# Substitutions in a minibinder against a Bacteroidota DUF1018 domain-containing protein

The target is a DUF1018 domain-containing protein from Bacteroidota.

Target sequence: MSTNPHARFFGLLKQLPHQSKEDLVWQYSNMLTTSLSEFASKRPEAYTTMIRDLERTVNKMEEPKQPQKPSVKTTSAITKKLRSGILTRLQKHGVDTTSWAKVNSFMENPRIAGQKLYEMTDQEMIDFIPKLVCILKKDKQRQEETERLTLMN

Starting minibinder sequence: SDDEEEERRSLKEELKEMFRNAMKENGDDDPELIERFEKFLDKMDVDDLIIFLLIMLSVIKTFSNPKEAFEIFLVVFIEFREEIAADQ

The two are predicted to dock like this:
């Protein structure tokens, strides 16, 4: 297995604006090093613990429990890109993405997401996109097979 | 910056290795497809690479069947490639 394990660390760190790579590595390596590569090599269990703790921290930051009626002051570039990616795929599927009521109705279906788009955390959207792609692919295949059978008559 | 370039390189290396490993698990060894995937990654900024990596990791975790996971990799890759091309 020849994988660059640091990409997940950097992805999590990007979502944590007050954290430093050197500080995290220093703390979790028990003051052994500030090198991410040396830390991961010499203390793999501590490295795994650091990743899990960062995941928990990111998940808590991205779980607002209340819909916000006032405008959100800042939304990360990652959040906006995730929402846009989902909306684009809904639009391709035929959902009227100019209507939040129709978008939310589609998304609230338990077969789809079971919640409104703007209630989803970044991690929920990340987990949802592959499922959405699969749902839409199966729906398109079913539509094409129906059209093919109709034309055979 | 040097840190941003190293971040991009690290993310691209991870994605390339994930794709290569998935191809090997499905009995595929297609250097042309790897090269096309790598060129696709070159068009992504850091945020896009992070999103794509996190999506691919989610696919691996969610779909335990390696053949199903690889098929989903390909579908997501094609969708992202089409989206980026449309934005050109």
């Amino acid at each position: 297995m020849s994988t660059n394990p640091h990409a997940r660390f950097f992805g999590l760190l990007k979502q944590l604006p007050h954290q430093s790579k050197e500080d995290l590595v220093w703390q979790y390596s028990n003051m052994l090093t500030t090198s991410l590569s040396e830390f991961a090599s010499k203390r793999p269990e501590a490295y795994t613990t650091m990743i899990r703790d960062l995941e928990r921290t990111v998940n808590k930051m991205e779980e607002p429990k209340q819909p916000q009626k006032p405008s959100v002051k800042t939304t990360s570039a990652i959040t906006k890109k995730l929402r846009s990616g989902i909306l684009t795929r809904l639009q391709k599927h035929g959902v009227d993405t100019t209507s939040w009521a129709k978008v939310n109705s589609f998304m609230e279906n338990p077969r789809i997401a079971g919640q409104k788009l703007y209630e989803m955390t970044d991690q929920e959207m990340i987990d949802f996109i592959p499922k959405l792609v699969c749902i839409l692919k199966k729906d398109k295949q079913r539509q094409e097979e129906t059209e093919r059978l109709t034309l055979m008559n | 910056s040097d840190d941003e370039e190293e971040e991009r390189r690290s993310l691209k290396e991870e994605l390339k290795e994930m794709f290569r490993n998935a191809m090997k698990e499905n009995g595929d060894d297609d250097p042309e497809l790897i090269e096309r995937f790598e060129k696709f990654l070159d068009k992504m900024d850091v945020d896009d690479l992070i999103i794509f990596l996190l999506i691919m990791l989610s696919v691996i975790k969610t779909f335990s069947n390696p053949k199903e996971a690889f098929e989903i990799f390909l579908v997501v890759f094609i969708e992202f490639r089409e989206e980026i091309a449309a934005d050109q």

All structures and outcomes described here are computed predictions, and none comes from an experiment.

## I55R/E79A

In the starting binder, Ile55 on helix 3 rests against the target's Ile129 and Pro130. Glu79 on helix 4 forms a salt bridge with the target's Arg89 and touches Val133. Replacing them with arginine and alanine is predicted to impair binding severely. The mutant has no reliable placement on the target, so its contacts cannot be described. A charge introduced into a nonpolar patch and the loss of an ion pair are both plausible causes.

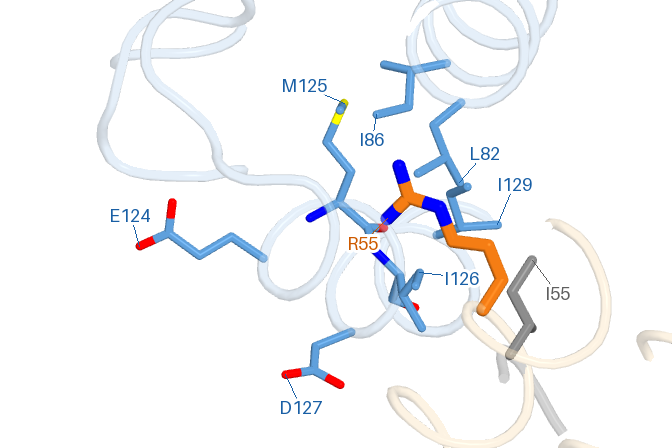
I55R overlaid on the earlier pose near the target's Ile126, Asp127 and Ile129, with the old side chain gray, the new one orange and target residues blue. Each close-up shows one of several predicted models, with close polar atoms joined by dashes; the text counts only contacts that most of the models share.

## L53I/L54V

Both leucines belong to binder helix 3, where Leu53 grazes the target's Ala7 and Leu54 lies against Ile126. With isoleucine and valine in their places, the mutant is expected to be a much weaker binder. No dependable bound arrangement emerges. Valine may be too short to reach Ile126, and adjacent β-branched residues may suit the helix less well than leucines.

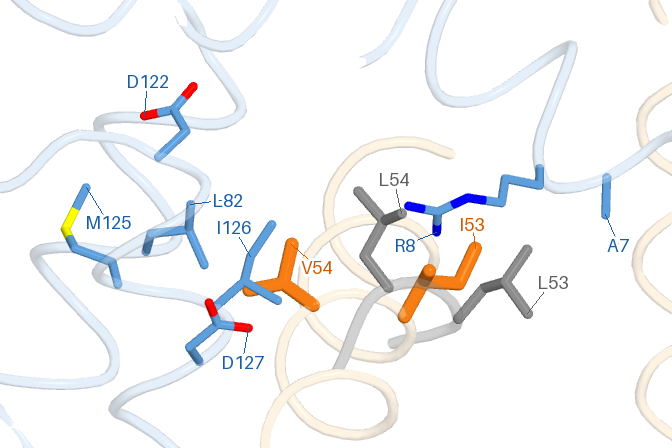
L53I/L54V overlaid on the earlier pose, with the target's Ala7, Arg8, Leu82 and Ile126.

## L57Q

Leu57, also on binder helix 3, makes only glancing contact with the target's Arg8. The glutamine mutant is predicted to bind more tightly and becomes the best design so far. Gln57 has no persistent target partner, but the binder repositions: its Ser58 meets Ile126, Phe63 meets Pro130 and Glu71 pairs with Lys137, while Val75 leaves Lys137. The benefit therefore seems indirect, perhaps because a polar residue here lets the helices settle differently.

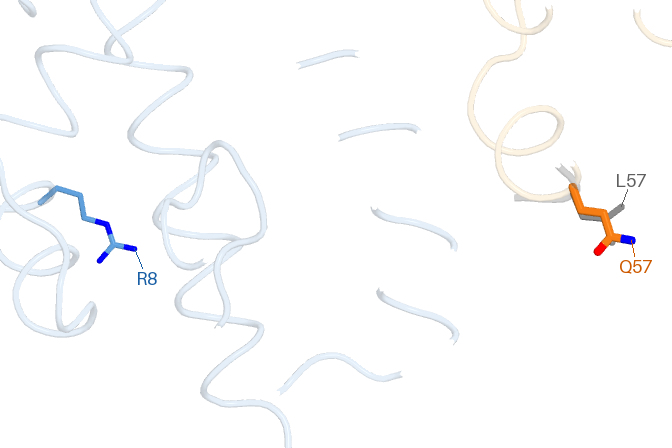
L57Q beside the target's Arg8.

## A22M/E79D

In the L57Q binder, Ala22 on helix 1 has no lasting target contact, and Glu79 pairs with the target's Arg89. Substituting methionine and aspartate is predicted to be beneficial, and both join L57Q in the best design so far.

Met22 makes no stable contact either, while Asp79 keeps the salt bridge and also touches Val133. As the binder adjusts, its Ile55 reaches Ile126, Val75 returns to Lys137 and Val76 meets Pro130. Phe63 and Ile72 leave Pro130, and the Glu71 salt bridge is lost. The shorter acid may allow a closer fit, although an effect of Met22 within the binder cannot be excluded.

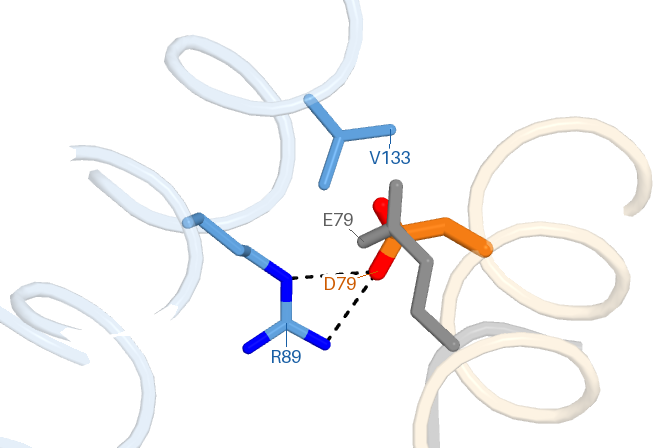
E79D with the target's Arg89 and Val133.

## I60A/P66K

Neither Ile60 on binder helix 3 nor Pro66 on helix 4 engages the target consistently. Changing them to alanine and lysine is predicted to be neutral, and the pair is not retained. The binder moves and Ala60 brushes the target's Trp26, while Lys66 finds no partner. Both positions appear peripheral to binding.

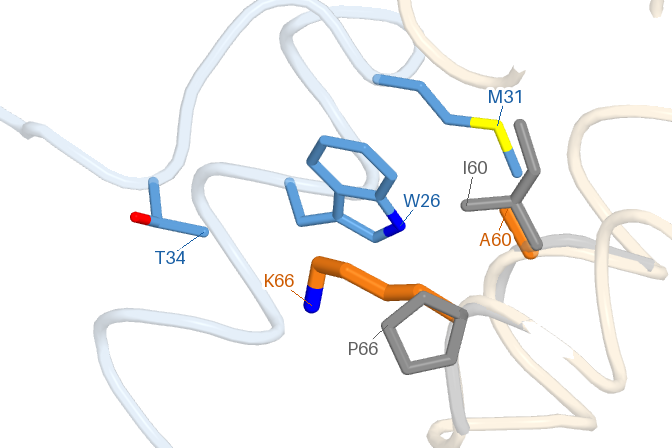
I60A/P66K, with the old binder overlaid on the new pose and the target's Trp26, Met31 and Thr34 drawn.

## I51K/E83V

Ile51 on binder helix 3 nestles among the target's Ile78, Lys81 and Leu82. Glu83 on helix 4 lies along Arg89 and forms a salt bridge with Lys92. The lysine and valine mutant is a far poorer predicted binder than the best design so far. It cannot be placed on the target with confidence. Lys51 would bring positive charge into a largely nonpolar site beside Lys81, and Val83 cannot form an ion pair, so either could contribute.

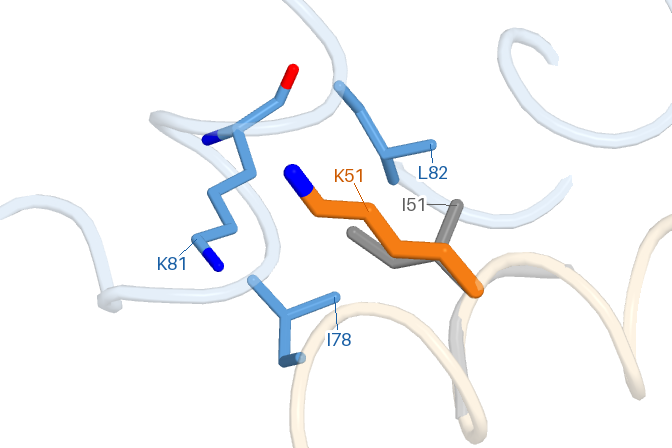
I51K overlaid on the earlier pose, among the target's Ile78, Lys81 and Leu82.

## D79V

This substitution puts valine in place of binder Asp79, which pairs with the target's Arg89 and touches Val133. The mutant is predicted to bind much more weakly. Val79 only skims Arg89, and the binder's Glu83 takes over the salt bridge to that arginine at the expense of its own with Lys92. Since this is a lone substitution, it supports a need for an acid at position 79 that Glu83 apparently cannot meet.

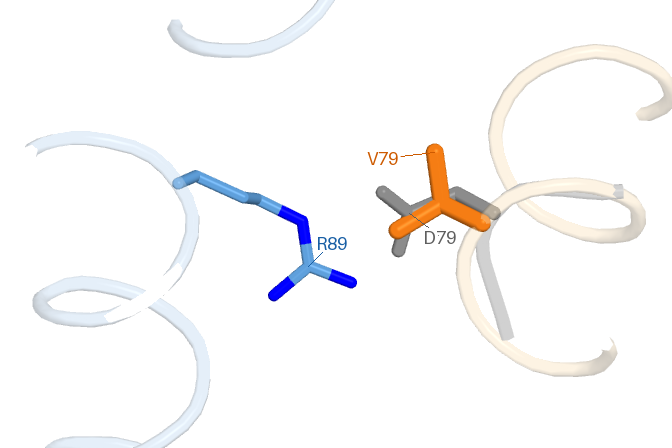
D79V and the target's Arg89, with the old binder overlaid on the new pose.

## D45R/V75M

Asp45, in the binder loop before helix 3, forms a salt bridge with the target's Lys81, and Val75 on helix 4 leans on Lys137. With arginine and methionine at these positions, predicted binding is essentially unchanged, and the best design so far stands. Arg45 has no regular partner, Met75 preserves the Lys137 contact, and the binder's Ile50 now reaches Ile78. The nearby binder residues Asp47 and Asp48 may supply enough negative charge around Lys81.

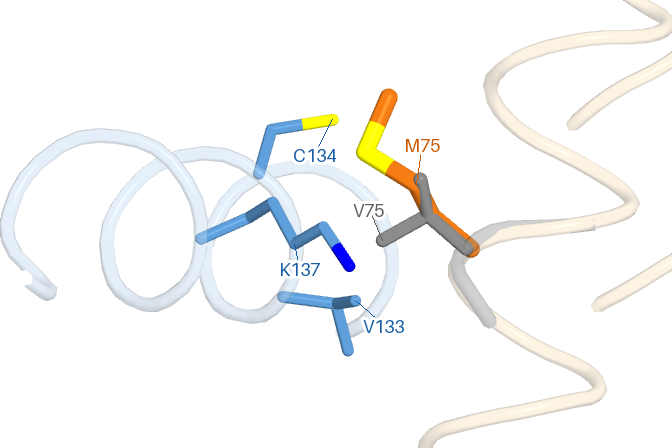
V75M near the target's Val133, Cys134 and Lys137, with the old binder overlaid on the new pose.

## E83D

Aspartate shortens binder Glu83, the residue that contacts the target's Arg89 and pairs with Lys92. The substitution is predicted to be neutral and is not carried forward. Asp83 makes only marginal contact with either residue, while the binder's Ile50 gains Ile78. The Lys92 salt bridge thus seems dispensable, unless the new nonpolar contact offsets its loss.

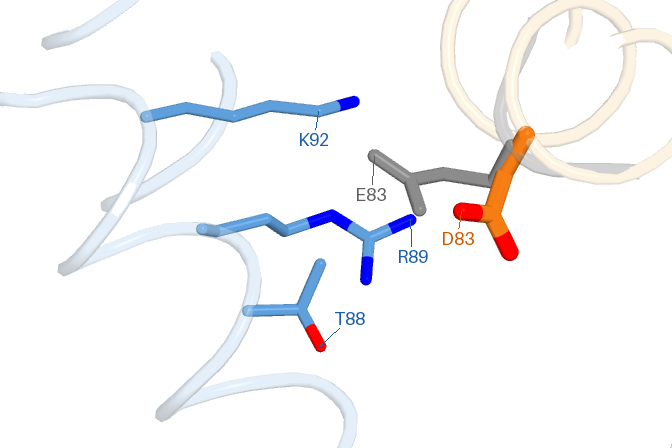
E83D with the target's Thr88, Arg89 and Lys92.

## I51L/E82D

Here leucine replaces binder Ile51, which touches the target's Ile78, Lys81 and Leu82, and aspartate replaces Glu82, a helix 4 residue without a consistent target contact. The combination is predicted to be strongly deleterious.

Leu51 keeps Lys81 and Leu82 but loses Ile78, and Asp82 remains unengaged. The binder's Asp47, Ile55 and Val76 also leave Lys81, Ile126 and Pro130, respectively. New interactions of its Ser58 with the Ile126 backbone, Lys61 with Asp127 and Phe63 with Pro130 evidently do not compensate. The site may require the particular shape of isoleucine, though aspartate could also destabilize helix 4.

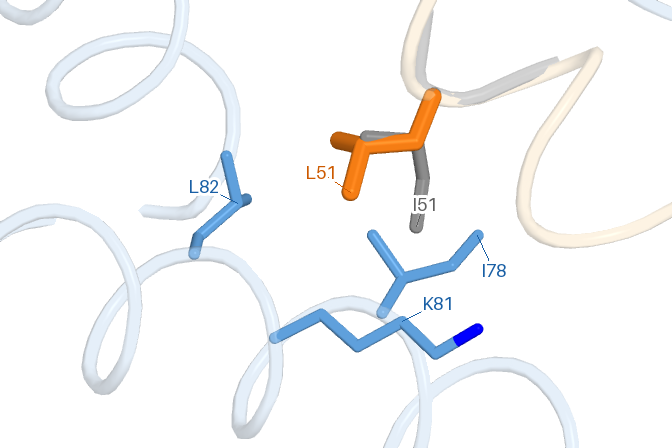
I51L among the target's Ile78, Lys81 and Leu82, with the old binder overlaid on the new pose.

## I34L/V75P

Ile34 on binder helix 2 makes no sustained target contact, whereas Val75 rests on the target's Lys137. The leucine and proline mutant is expected to be a weaker binder. Leu34 is likewise unengaged, and Pro75 only grazes Val133 and Lys137. The binder's Ile55 loses Ile126 and Glu83 moves off Arg89, although Ile50 gains Ile78 and Val76 gains Val133. Proline lacks the amide hydrogen needed for helical hydrogen bonding, making it the likelier cause, but it is not tested alone.

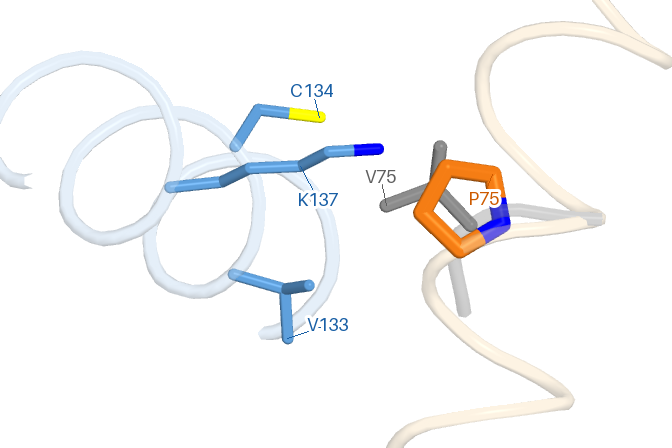
V75P with the target's Val133, Cys134 and Lys137.

## F80P

Phe80 on binder helix 4 lightly touches the target's Arg89 and Ile129. Proline here is predicted to impair binding greatly. Pro80 has no stable target contact, and the losses spread along the helix: Val75 leaves Lys137, Val76 leaves Pro130, and Asp79 no longer pairs with Arg89. This pattern suggests a distorted helix, possibly compounded by removal of an aromatic ring that supports the fold.

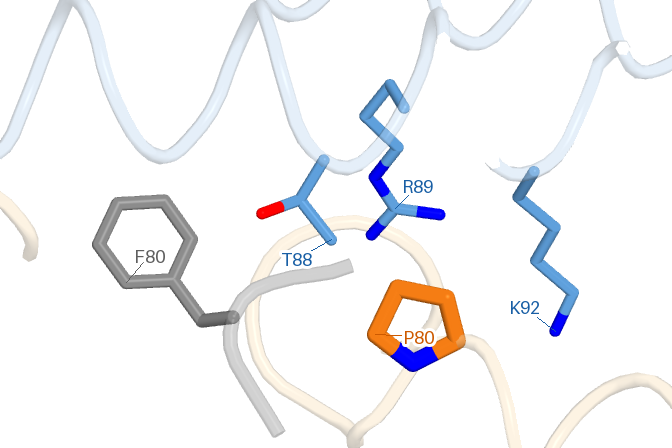
F80P near the target's Thr88, Arg89 and Lys92, with the old binder overlaid on the new pose.

## I51F/E83A

Phenylalanine replaces binder Ile51 against the target's Ile78, Lys81 and Leu82, and alanine replaces Glu83 against Arg89 and Lys92. The mutant is predicted to bind far more weakly than the best design so far.

Like leucine, Phe51 retains Lys81 and Leu82 but misses Ile78, while Ala83 has no regular partner. The binder's Asp45 loses its salt bridge to Lys81, although Ile50 meets Ile78 and Lys61 pairs with Asp127. Given the tolerance of E83D, a poor fit at position 51 is the more probable explanation.

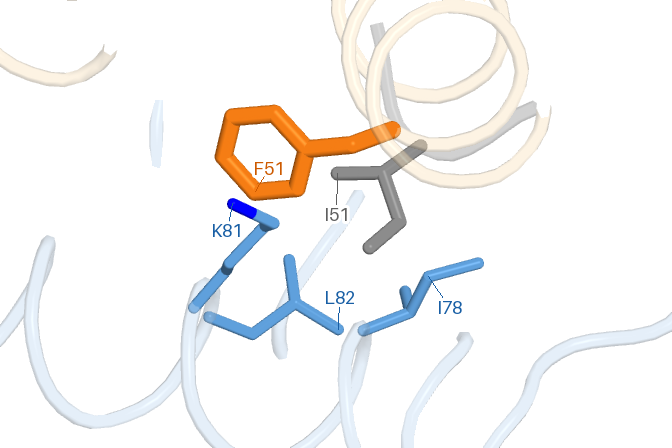
I51F among the target's Ile78, Lys81 and Leu82, with the old binder overlaid on the new pose.

## V75L/V76Y

On binder helix 4, Val75 contacts the target's Lys137 and Val76 contacts Pro130. Enlarging them to leucine and tyrosine is predicted to be neutral, so neither is kept.

Leu75 spans Val133 and Lys137, while Tyr76 lies against Arg89 and Ile129 and makes a hydrogen bond to Arg89 involving the backbone. The binder's Asp48, Ile50 and Ser58 add contacts with Lys81, Ile78 and the Ile126 backbone, respectively. However, Asp79 leaves Val133, and Glu83 loses Arg89 and Lys92. Gains and losses appear to balance.

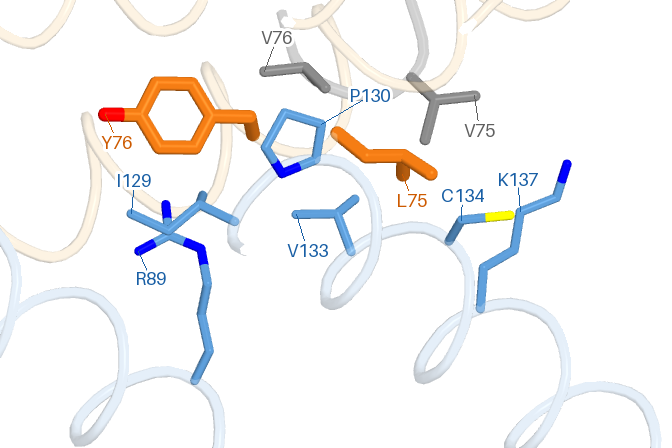
V75L/V76Y with the target's Arg89, Ile129, Pro130, Val133 and Lys137.

## D47W

Binder Asp47, near the start of helix 3, sits against the target's Lys81. With tryptophan there, the mutant is a comparable predicted binder and is not adopted. The indole covers both Ile78 and Lys81, but the binder's Ile51 loses Ile78 and Asp45 loses its salt bridge. The larger side chain seems to trade existing interactions for its own.

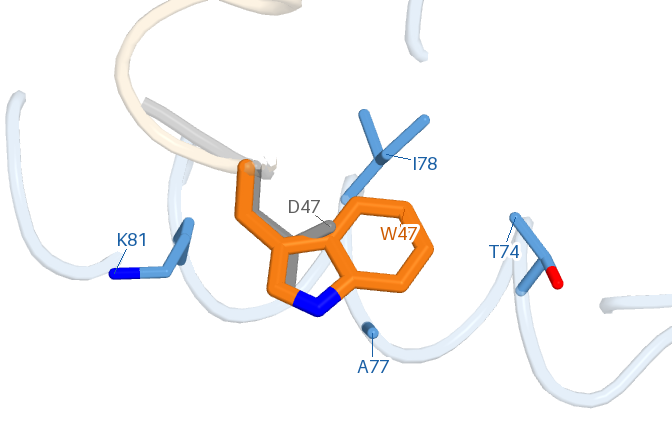
D47W with the target's Thr74, Ala77, Ile78 and Lys81.

## D48Q

Glutamine removes the charge of binder Asp48, a helix 3 residue paired with the target's Lys81. The mutant is predicted to bind about as tightly as the best design so far, which is retained. Gln48 merely brushes Lys81, but the binder's Asp47 forms a salt bridge in its place and Ile50 reaches Ile78. The acids around this lysine appear able to cover for one another.

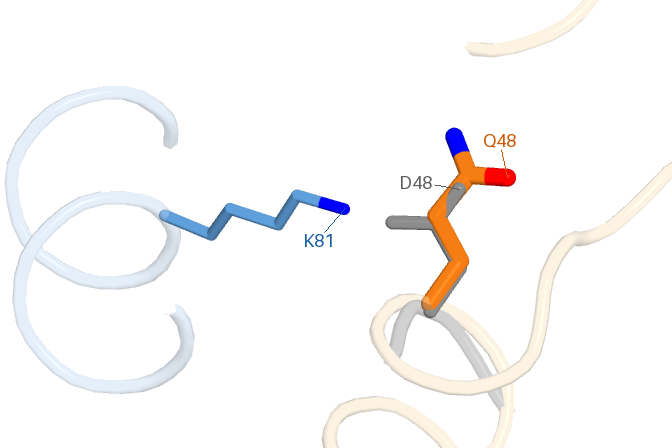
D48Q beside the target's Lys81.

## E83T

Threonine replaces binder Glu83, the partner of the target's Arg89 and Lys92. This substitution is predicted to be neutral and is not retained. Thr83 makes only slight contact with Thr88, Arg89 and Lys92, and the binder's Ile50 again meets Ile78. Position 83 therefore seems not to need a charge, which strengthens the suspicion that position 51 accounts for the results of I51K/E83V and I51F/E83A.

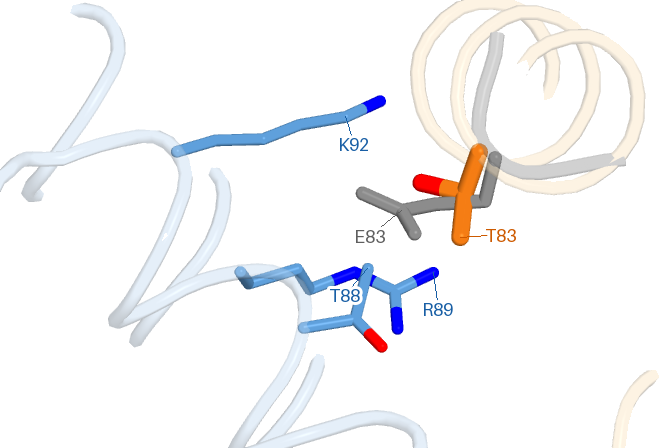
E83T near the target's Thr88, Arg89 and Lys92, with the old binder overlaid on the new pose.

## The final design

The best design overall is A22M/L57Q/E79D. It has a confidently modelled interface and is predicted to bind much more tightly than the starting binder.

Final sequence: SDDEEEERRSLKEELKEMFRNMMKENGDDDPELIERFEKFLDKMDVDDLIIFLLIMQSVIKTFSNPKEAFEIFLVVFIDFREEIAADQ

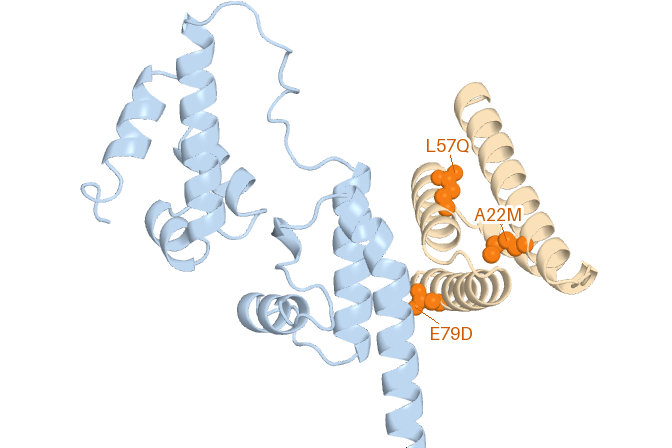
The final complex, with the target pale blue, the binder pale orange and the side chains that differ from the start as orange spheres.

## What the target wants from a binder

The predictions favor nonpolar side chains on binder helix 3, with Ile51 against the target's Ile78, Lys81 and Leu82, Leu54 against Ile126, and Ile55 against Ile126, Ile129 and Pro130. Every mutant altering these positions is a much poorer predicted binder, although each carries a second substitution. Charge and changes of shape are best avoided here. Glutamine is preferred to leucine at position 57, apparently for indirect reasons.

On helix 4, the predictions favor an acid at position 79 facing the target's Arg89, with aspartate in the best design. Nonpolar binder residues at 72, 75 and 76 cover Cys134, Lys137 and Pro130, and larger side chains at 75 and 76 are tolerated without predicted gain. Proline is disfavored at 80 and probably at 75.

Binder Ser58 hydrogen-bonds to the target's Asp127 and Val59 contacts Pro130, but neither is varied. The remaining charges seem more flexible. Binder Glu83 can give way to aspartate or threonine, and any one acid at 45, 47 or 48 appears replaceable when the others remain near the target's Lys81.